A nanobody against a plasmid stabilization system protein

The site on this plasmid stabilization system protein posed a problem of mixed chemistry. Hydrophobic side chains from its helices and a neighboring strand lay among several basic residues and an aspartate. A binder had to cover the nonpolar surface while accommodating the charges and backbone groups around it. All structures and binding effects described here came from computation, not from measurement.

Target sequence: MSFQVRLNKKIRSILFSLPRSHQVRIGGLIDKLSENPYPSKARFVAISSANFDIKKCKGHQTRFRVQLGEYRLIYEVDEPNQLVLILKLDTRGDAY

Starting nanobody: QVQLQESGGGLVQPGGSLRLSCTASESSGRIFYMGWYRQISGKERELVARIYPGGGGTDYSDSVKGRFTITRDNTKNTVYLQMNSLKRGDTAVYYCNALILIEDRFKHIWGQGTQVTVSS

Modelled complex:
Amino acid sequence: MSFQVRLNKKIRSILFSLPRSHQVRIGGLIDKLSENPYPSKARFVAISSANFDIKKCKGHQTRFRVQLGEYRLIYEVDEPNQLVLILKLDTRGDAY
Amino acid sequence: QVQLQESGGGLVQPGGSLRLSCTASESSGRIFYMGWYRQISGKERELVARIYPGGGGTDYSDSVKGRFTITRDNTKNTVYLQMNSLKRGDTAVYYCNALILIEDRFKHIWGQGTQVTVSS
Repeated sequence: MSFQVRLNKKIRSILFSLPRSHQVRIGGLIDKLSENPYPSKARFVAISSANFDIKKCKGHQTRFRVQLGEYRLIYEVDEPNQLVLILKLDTRGDAY
Repeated sequence: QVQLQESGGGLVQPGGSLRLSCTASESSGRIFYMGWYRQISGKERELVARIYPGGGGTDYSDSVKGRFTITRDNTKNTVYLQMNSLKRGDTAVYYCNALILIEDRFKHIWGQGTQVTVSS
């Protein structure tokens, strides 16, 4: 594991209130982000073989988004500190 | 501090069975998943099985589906891996693993590993 993954405080309670299928996918995503937060397949996701649809946010050098069914997760990579900060988890069309 | 205690490894004949267990110590964090990885000699560590608390289900690698079953005792923070129909290719060090959320940080916790040897 080369990156520390953190949550924005506001997201913690939302994360654990999601349907179980979404929590499962987020678990796999956390493994991916911990190893390599960029658009490439993480070796930790061998069981699911799940590819995460990661796209860079327009106008940002280090911010990315991932579609997770009806939810979208936005995160920022601080590579000098080896840190990934999950900024937002929202439903269709809402973005900050 | 969260620690994982594993047990149940050993030597077994092909076709035999073993049951691994792993208990998470008392924790201020919230367990997101628990599971098992293995390291076959000369290979990278690979995921074997994972269980999500609260009915989130289970995941298995293709190589163990139908032979291994992961279960959880919610009252004891303990997971079990029942390994049936063992093959020589299952020989590995098996590591208990958990993903926990402590405050705002996800942390991967690993056990010390237990050797499983399948040999005639």

Residues are numbered sequentially along each chain, not by an antibody convention. In the starting model, the binder's CDR1 lay against the helices, with F32 among target L15, F16, Q23, I26 and G27. Binder Y33 and H108 formed hydrogen bonds to target D31, and binder R50 made a salt bridge with it. CDR3 ran along the target strand, pairing backbone to backbone with its V5 and L7. Each step made one or more swaps in the template, the best nanobody so far, and was judged against it.

The first step, Y52W in CDR2, lowered predicted affinity. Tryptophan rested against target V24 as tyrosine had, but binder Y33 lost touch with target G27, and binder L47 and D59 came away from target I47. The larger ring probably disturbed the seating of the nanobody without finding new surface to cover.

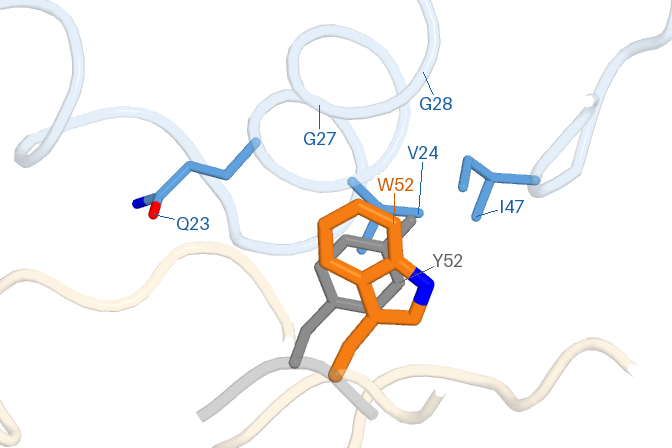
Y52W near target Q23, V24, G27 and G28, with the old side chain in gray, the new one in orange and target residues in blue. Only one of the repeated predictions is pictured each time, with dashes for its possible hydrogen bonds; the text counts only contacts that most of the models share.

Y33F+G54A, spanning CDR1 and CDR2, was expected to hurt greatly. No reliable binding arrangement emerged. The first swap removed the hydroxyl from a tyrosine that had hydrogen-bonded to target D31, and the second added a methyl where glycine had made no steady contact. This step alone could not divide the blame.

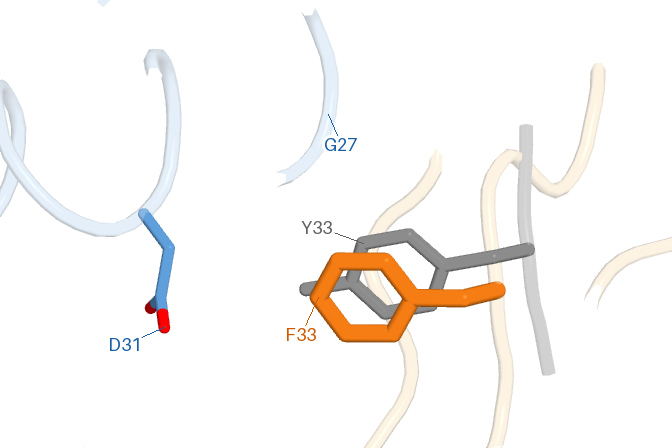
The Y33F swap with target G27 and D31.

With G54E, predicted affinity was essentially unchanged. Like the glycine, the glutamate found no lasting partner on the target. An acid might seem suited to so basic a site, but a flexible charged side chain can simply remain in water. The template kept its glycine.

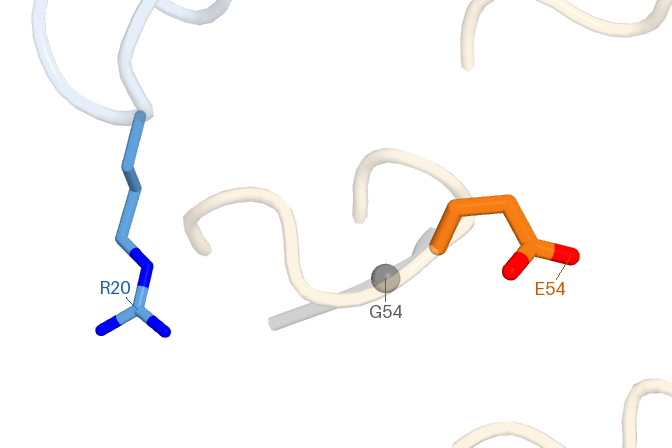
G54E shown with target R20.

Y33V brought a large fall in predicted affinity. The tyrosine had lain over target G27 and D31, whereas the valine variant could not be placed with confidence. A short, branched side chain offers neither a flat face for the helix nor a donor for the carboxylate, and either loss might have mattered.

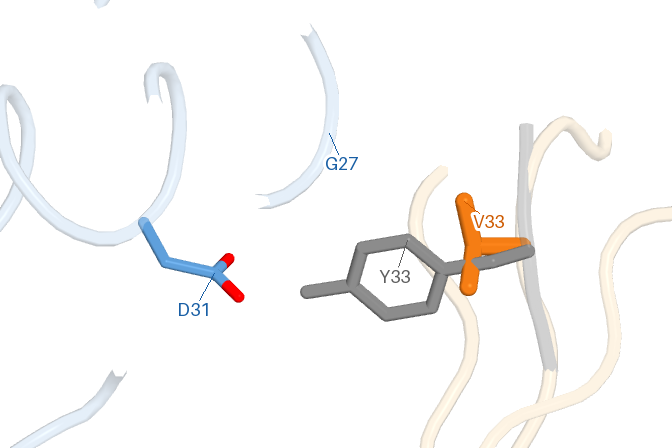
Y33V laid onto the earlier design's pose, beside target G27 and D31.

Next came Y33F alone, and predicted affinity was far lower. Phenylalanine still touched target D31, but the hydrogen bond and the contact with target G27 were gone, and binder F32 slipped off target I26. Since only the hydroxyl had been removed, its bond to the aspartate appeared to help hold CDR1 in place. This swap could by itself have explained the earlier result for Y33F+G54A.

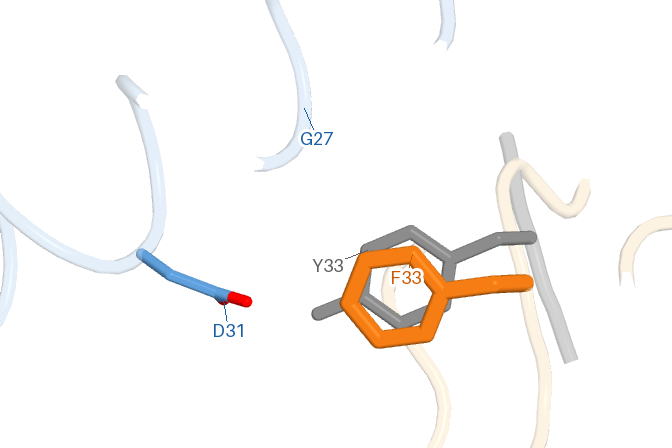
Y33F as a single swap, next to target G27 and D31.

At the neighboring position, F32D was expected to hurt severely. The phenylalanine had nestled into the largely nonpolar patch around target L15, F16 and I26, and with aspartate the model settled on no dependable complex. Burying a carboxylate there would mean stripping away its water with little compensation, while also giving up the ring's broad contact.

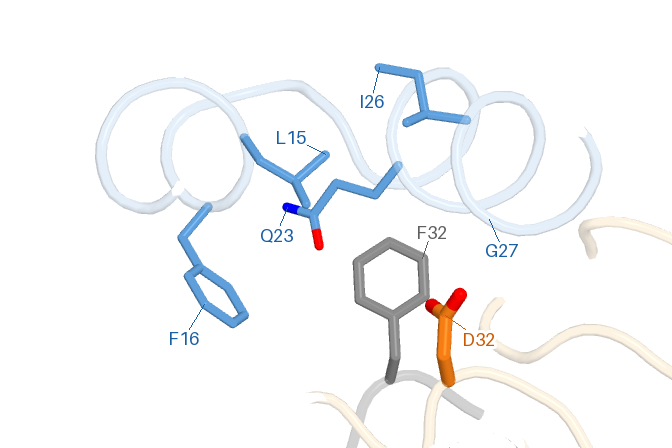
F32D amid target L15, F16, Q23, I26 and G27.

Predicted affinity was also much lower for L99Y in CDR3. Leucine had leaned on target I30, but tyrosine met target D31 instead, and the nanobody shifted. Binder F32, Y33 and L47 lost their respective contacts with target I26, G27 and I47. Binder R30 gained a hydrogen bond to target Q23 but moved against the like charge of target R20. The space that suited leucine seemed too tight for a long, rigid ring.

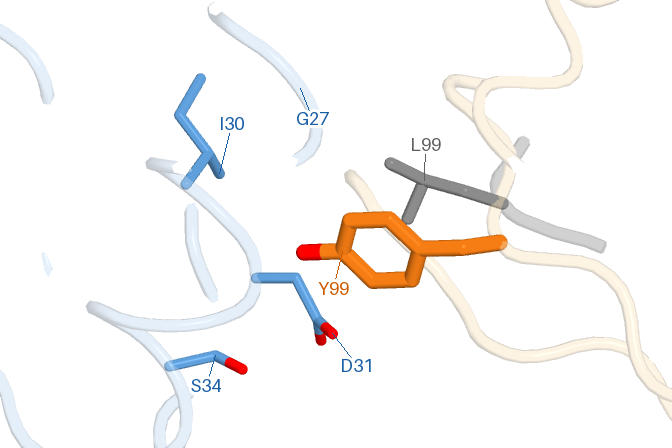
L99Y with target G27, I30, D31 and S34.

G56D+E103W, in CDR2 and CDR3, was expected to make little difference. Glycine had only grazed target R20 and V24, and aspartate merely brushed that arginine. Binder position 103 kept its hydrogen bond to target R12, which used the binder's backbone and so could survive a very different side chain. Neither swap was carried forward.

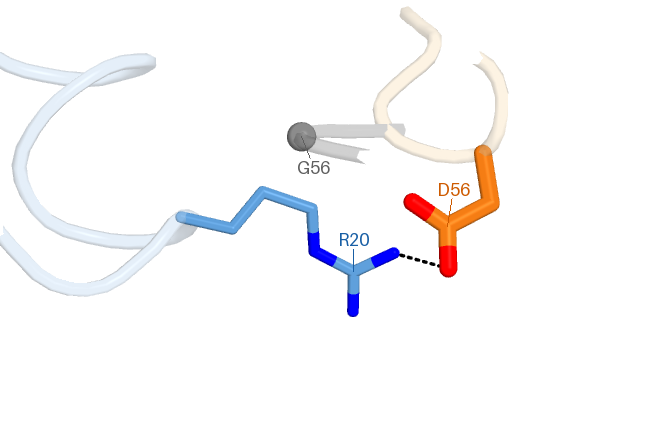
G56D near target R20, with the old binder laid onto the new pose.

Y33S gave far lower predicted affinity. Serine did hydrogen-bond to target D31, but it lost the contact with target G27, and the binder moved. Binder H108 gave up its own bond to D31, binder F32 left target I26, and binder R30 again approached target R20. Taken with the valine and phenylalanine results, this suggested that position 33 needed both ring and hydroxyl, the ring covering the helix and presenting the donor at a suitable distance.

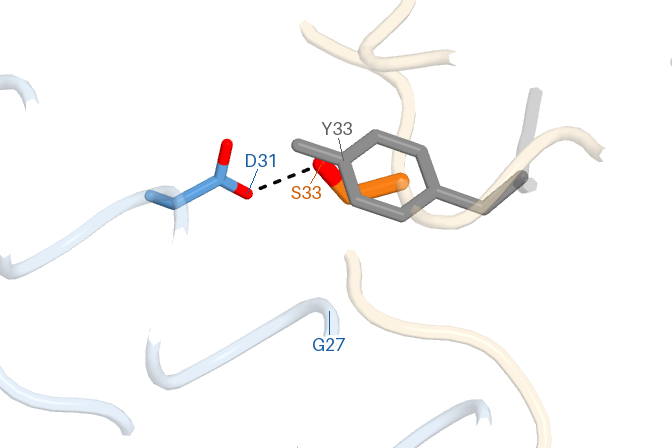
Y33S alongside target G27 and D31.

D104Q+R105V, in CDR3, raised predicted affinity. Glutamine preserved the backbone pairing with target L7 and added contact with target L7 and K9. Valine lay against target Q4 and R6 as arginine had, but no longer put a positive charge beside R6. Farther away, binder Y52 gained contact with target Q23. Relief of repulsion, valine's preference for strand geometry and glutamine's reach were all plausible contributors, though the swaps were not tested separately. Both entered the template.

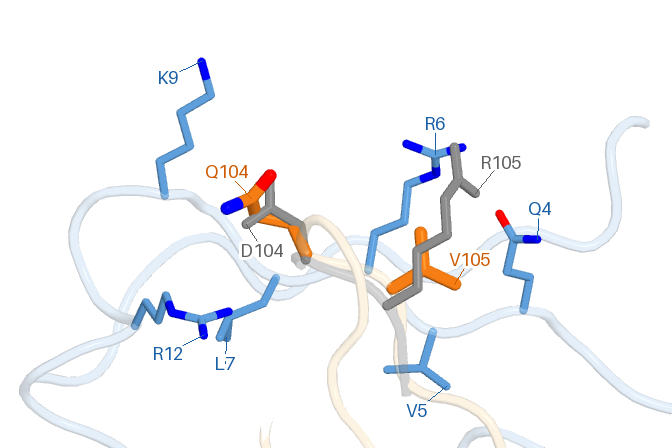
D104Q+R105V along target Q4, V5, R6 and L7, with K9 and R12 also drawn.

On this new template, F106Y was expected to hurt badly. Phenylalanine had paired its backbone with target V5 and set its ring among target V5, L7, L15 and I30. With tyrosine, no convincing placement was found. The added hydroxyl probably had neither room nor a polar partner in this hydrophobic pocket, in contrast to the hydroxyl of binder Y33, which had an aspartate to meet.

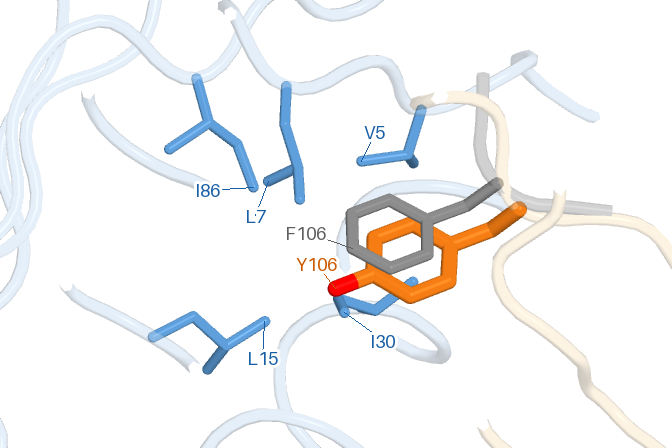
F106Y among target V5, L7, L15, I30 and I86.

G54A was then tried by itself, and predicted affinity was higher. Alanine reached target F16, where glycine had had no steady contact. A methyl can cover a little aromatic surface at almost no cost in side-chain freedom, an advantage the flexible, charged glutamate had lacked, and it may also have steadied the glycine-rich loop. The swap was kept, and its result supported Y33F as the source of the earlier pair's loss.

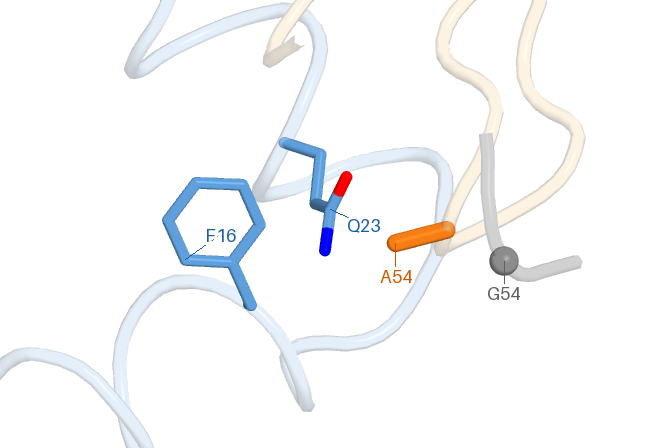
G54A with target F16 and Q23.

For I31V+Y52Q, predicted affinity dropped sharply. Valine lost the slight contact that isoleucine had made with target F16. Glutamine stayed against target Q23 and V24 and bonded to the backbone of Q23, while the backbone of binder G55 gained a bond to target R20. However, binder F32 withdrew from target Q23 and G27, and binder F106 from target L15. The new hydrogen bonds apparently did not repay the loosened packing, although neither swap could be singled out.

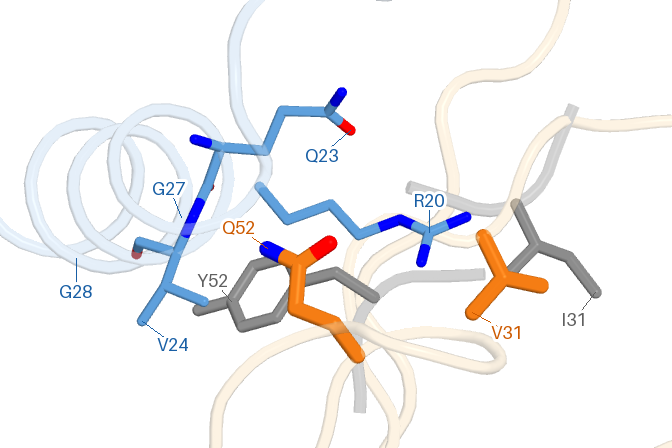
I31V+Y52Q, with target R20, Q23, V24, G27 and G28 drawn.

R30T+Q104V was expected to hurt. Threonine maintained the contact with target F16 and removed a positive charge that, in this template, lay near target R12. Valine retained the backbone pairing and touched both target L7 and K9. These contacts looked no poorer than before and did not explain the loss, so the template stayed as it was.

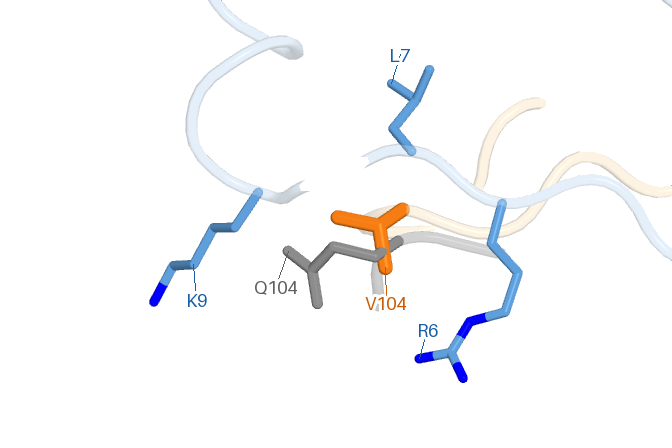
Q104V beside target R6, L7 and K9.

Q104N left predicted affinity about level. Asparagine kept the backbone bond to target L7 and the contact with target K9, and added a hydrogen bond to target R12. An exposed bond of this kind competes with water, which may be why it brought no clear gain. Glutamine remained in the template.

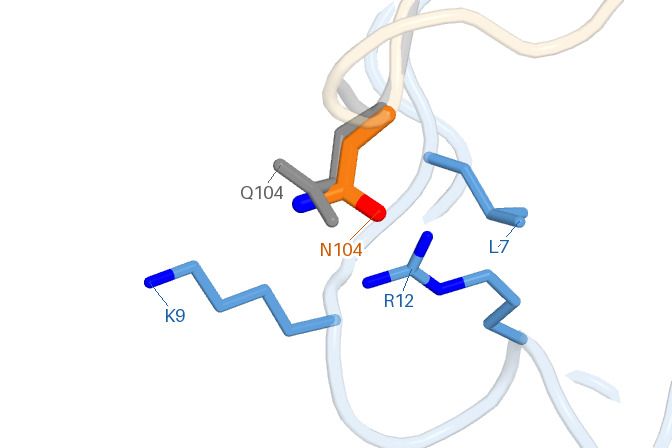
Q104N with target L7, K9 and R12.

With Y52F, predicted affinity rose. Phenylalanine kept tyrosine's contacts with target Q23 and V24 and extended to target G27. Binder F32 now also reached target I30, and the backbone of binder G55 bonded to target Q23. The tyrosine hydroxyl had shown no hydrogen bond to the target, and removing it probably let the ring settle closer to the helix. A preference for a compact, nonpolar ring also fitted the results with tryptophan and, less directly, glutamine. The swap was retained.

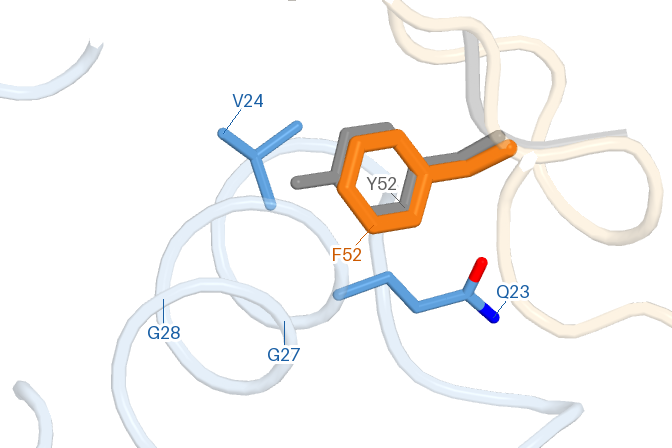
Y52F against target Q23, V24, G27 and G28.

The best design overall was therefore Y52F+G54A+D104Q+R105V. Its predicted affinity was far higher than that of the starting nanobody, and its interface was modelled with confidence.

Final nanobody: QVQLQESGGGLVQPGGSLRLSCTASESSGRIFYMGWYRQISGKERELVARIFPAGGGTDYSDSVKGRFTITRDNTKNTVYLQMNSLKRGDTAVYYCNALILIEQVFKHIWGQGTQVTVSS

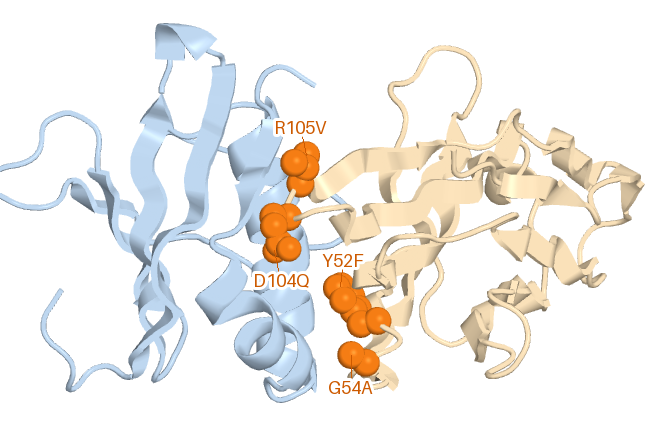
The whole final complex, with the target in pale blue, the binder in pale orange and the side chains that differ from the start as orange spheres.

The predictions favored a binder whose interface rested on F32 and F106 in the target's hydrophobic patches, L99 against target I30, and Y33 supplying both a ring over target G27 and a hydroxyl to target D31. Binder R50 and H108 also engaged that aspartate, though neither was varied. In CDR2, phenylalanine was preferred at 52 and a small nonpolar side chain at 54. Along the target strand, the models favored intact backbone pairing, with a neutral amide at binder 104 together with valine at 105, leaving no like charge beside target R6. The things to avoid in the binder were an acid at 32, a hydroxyl on the ring at 106, bulkier rings at 52 or 99, and the loss of either part of the tyrosine at 33. Additional hydrogen bonds at the rim were expected to offer little, especially when the central packing loosened.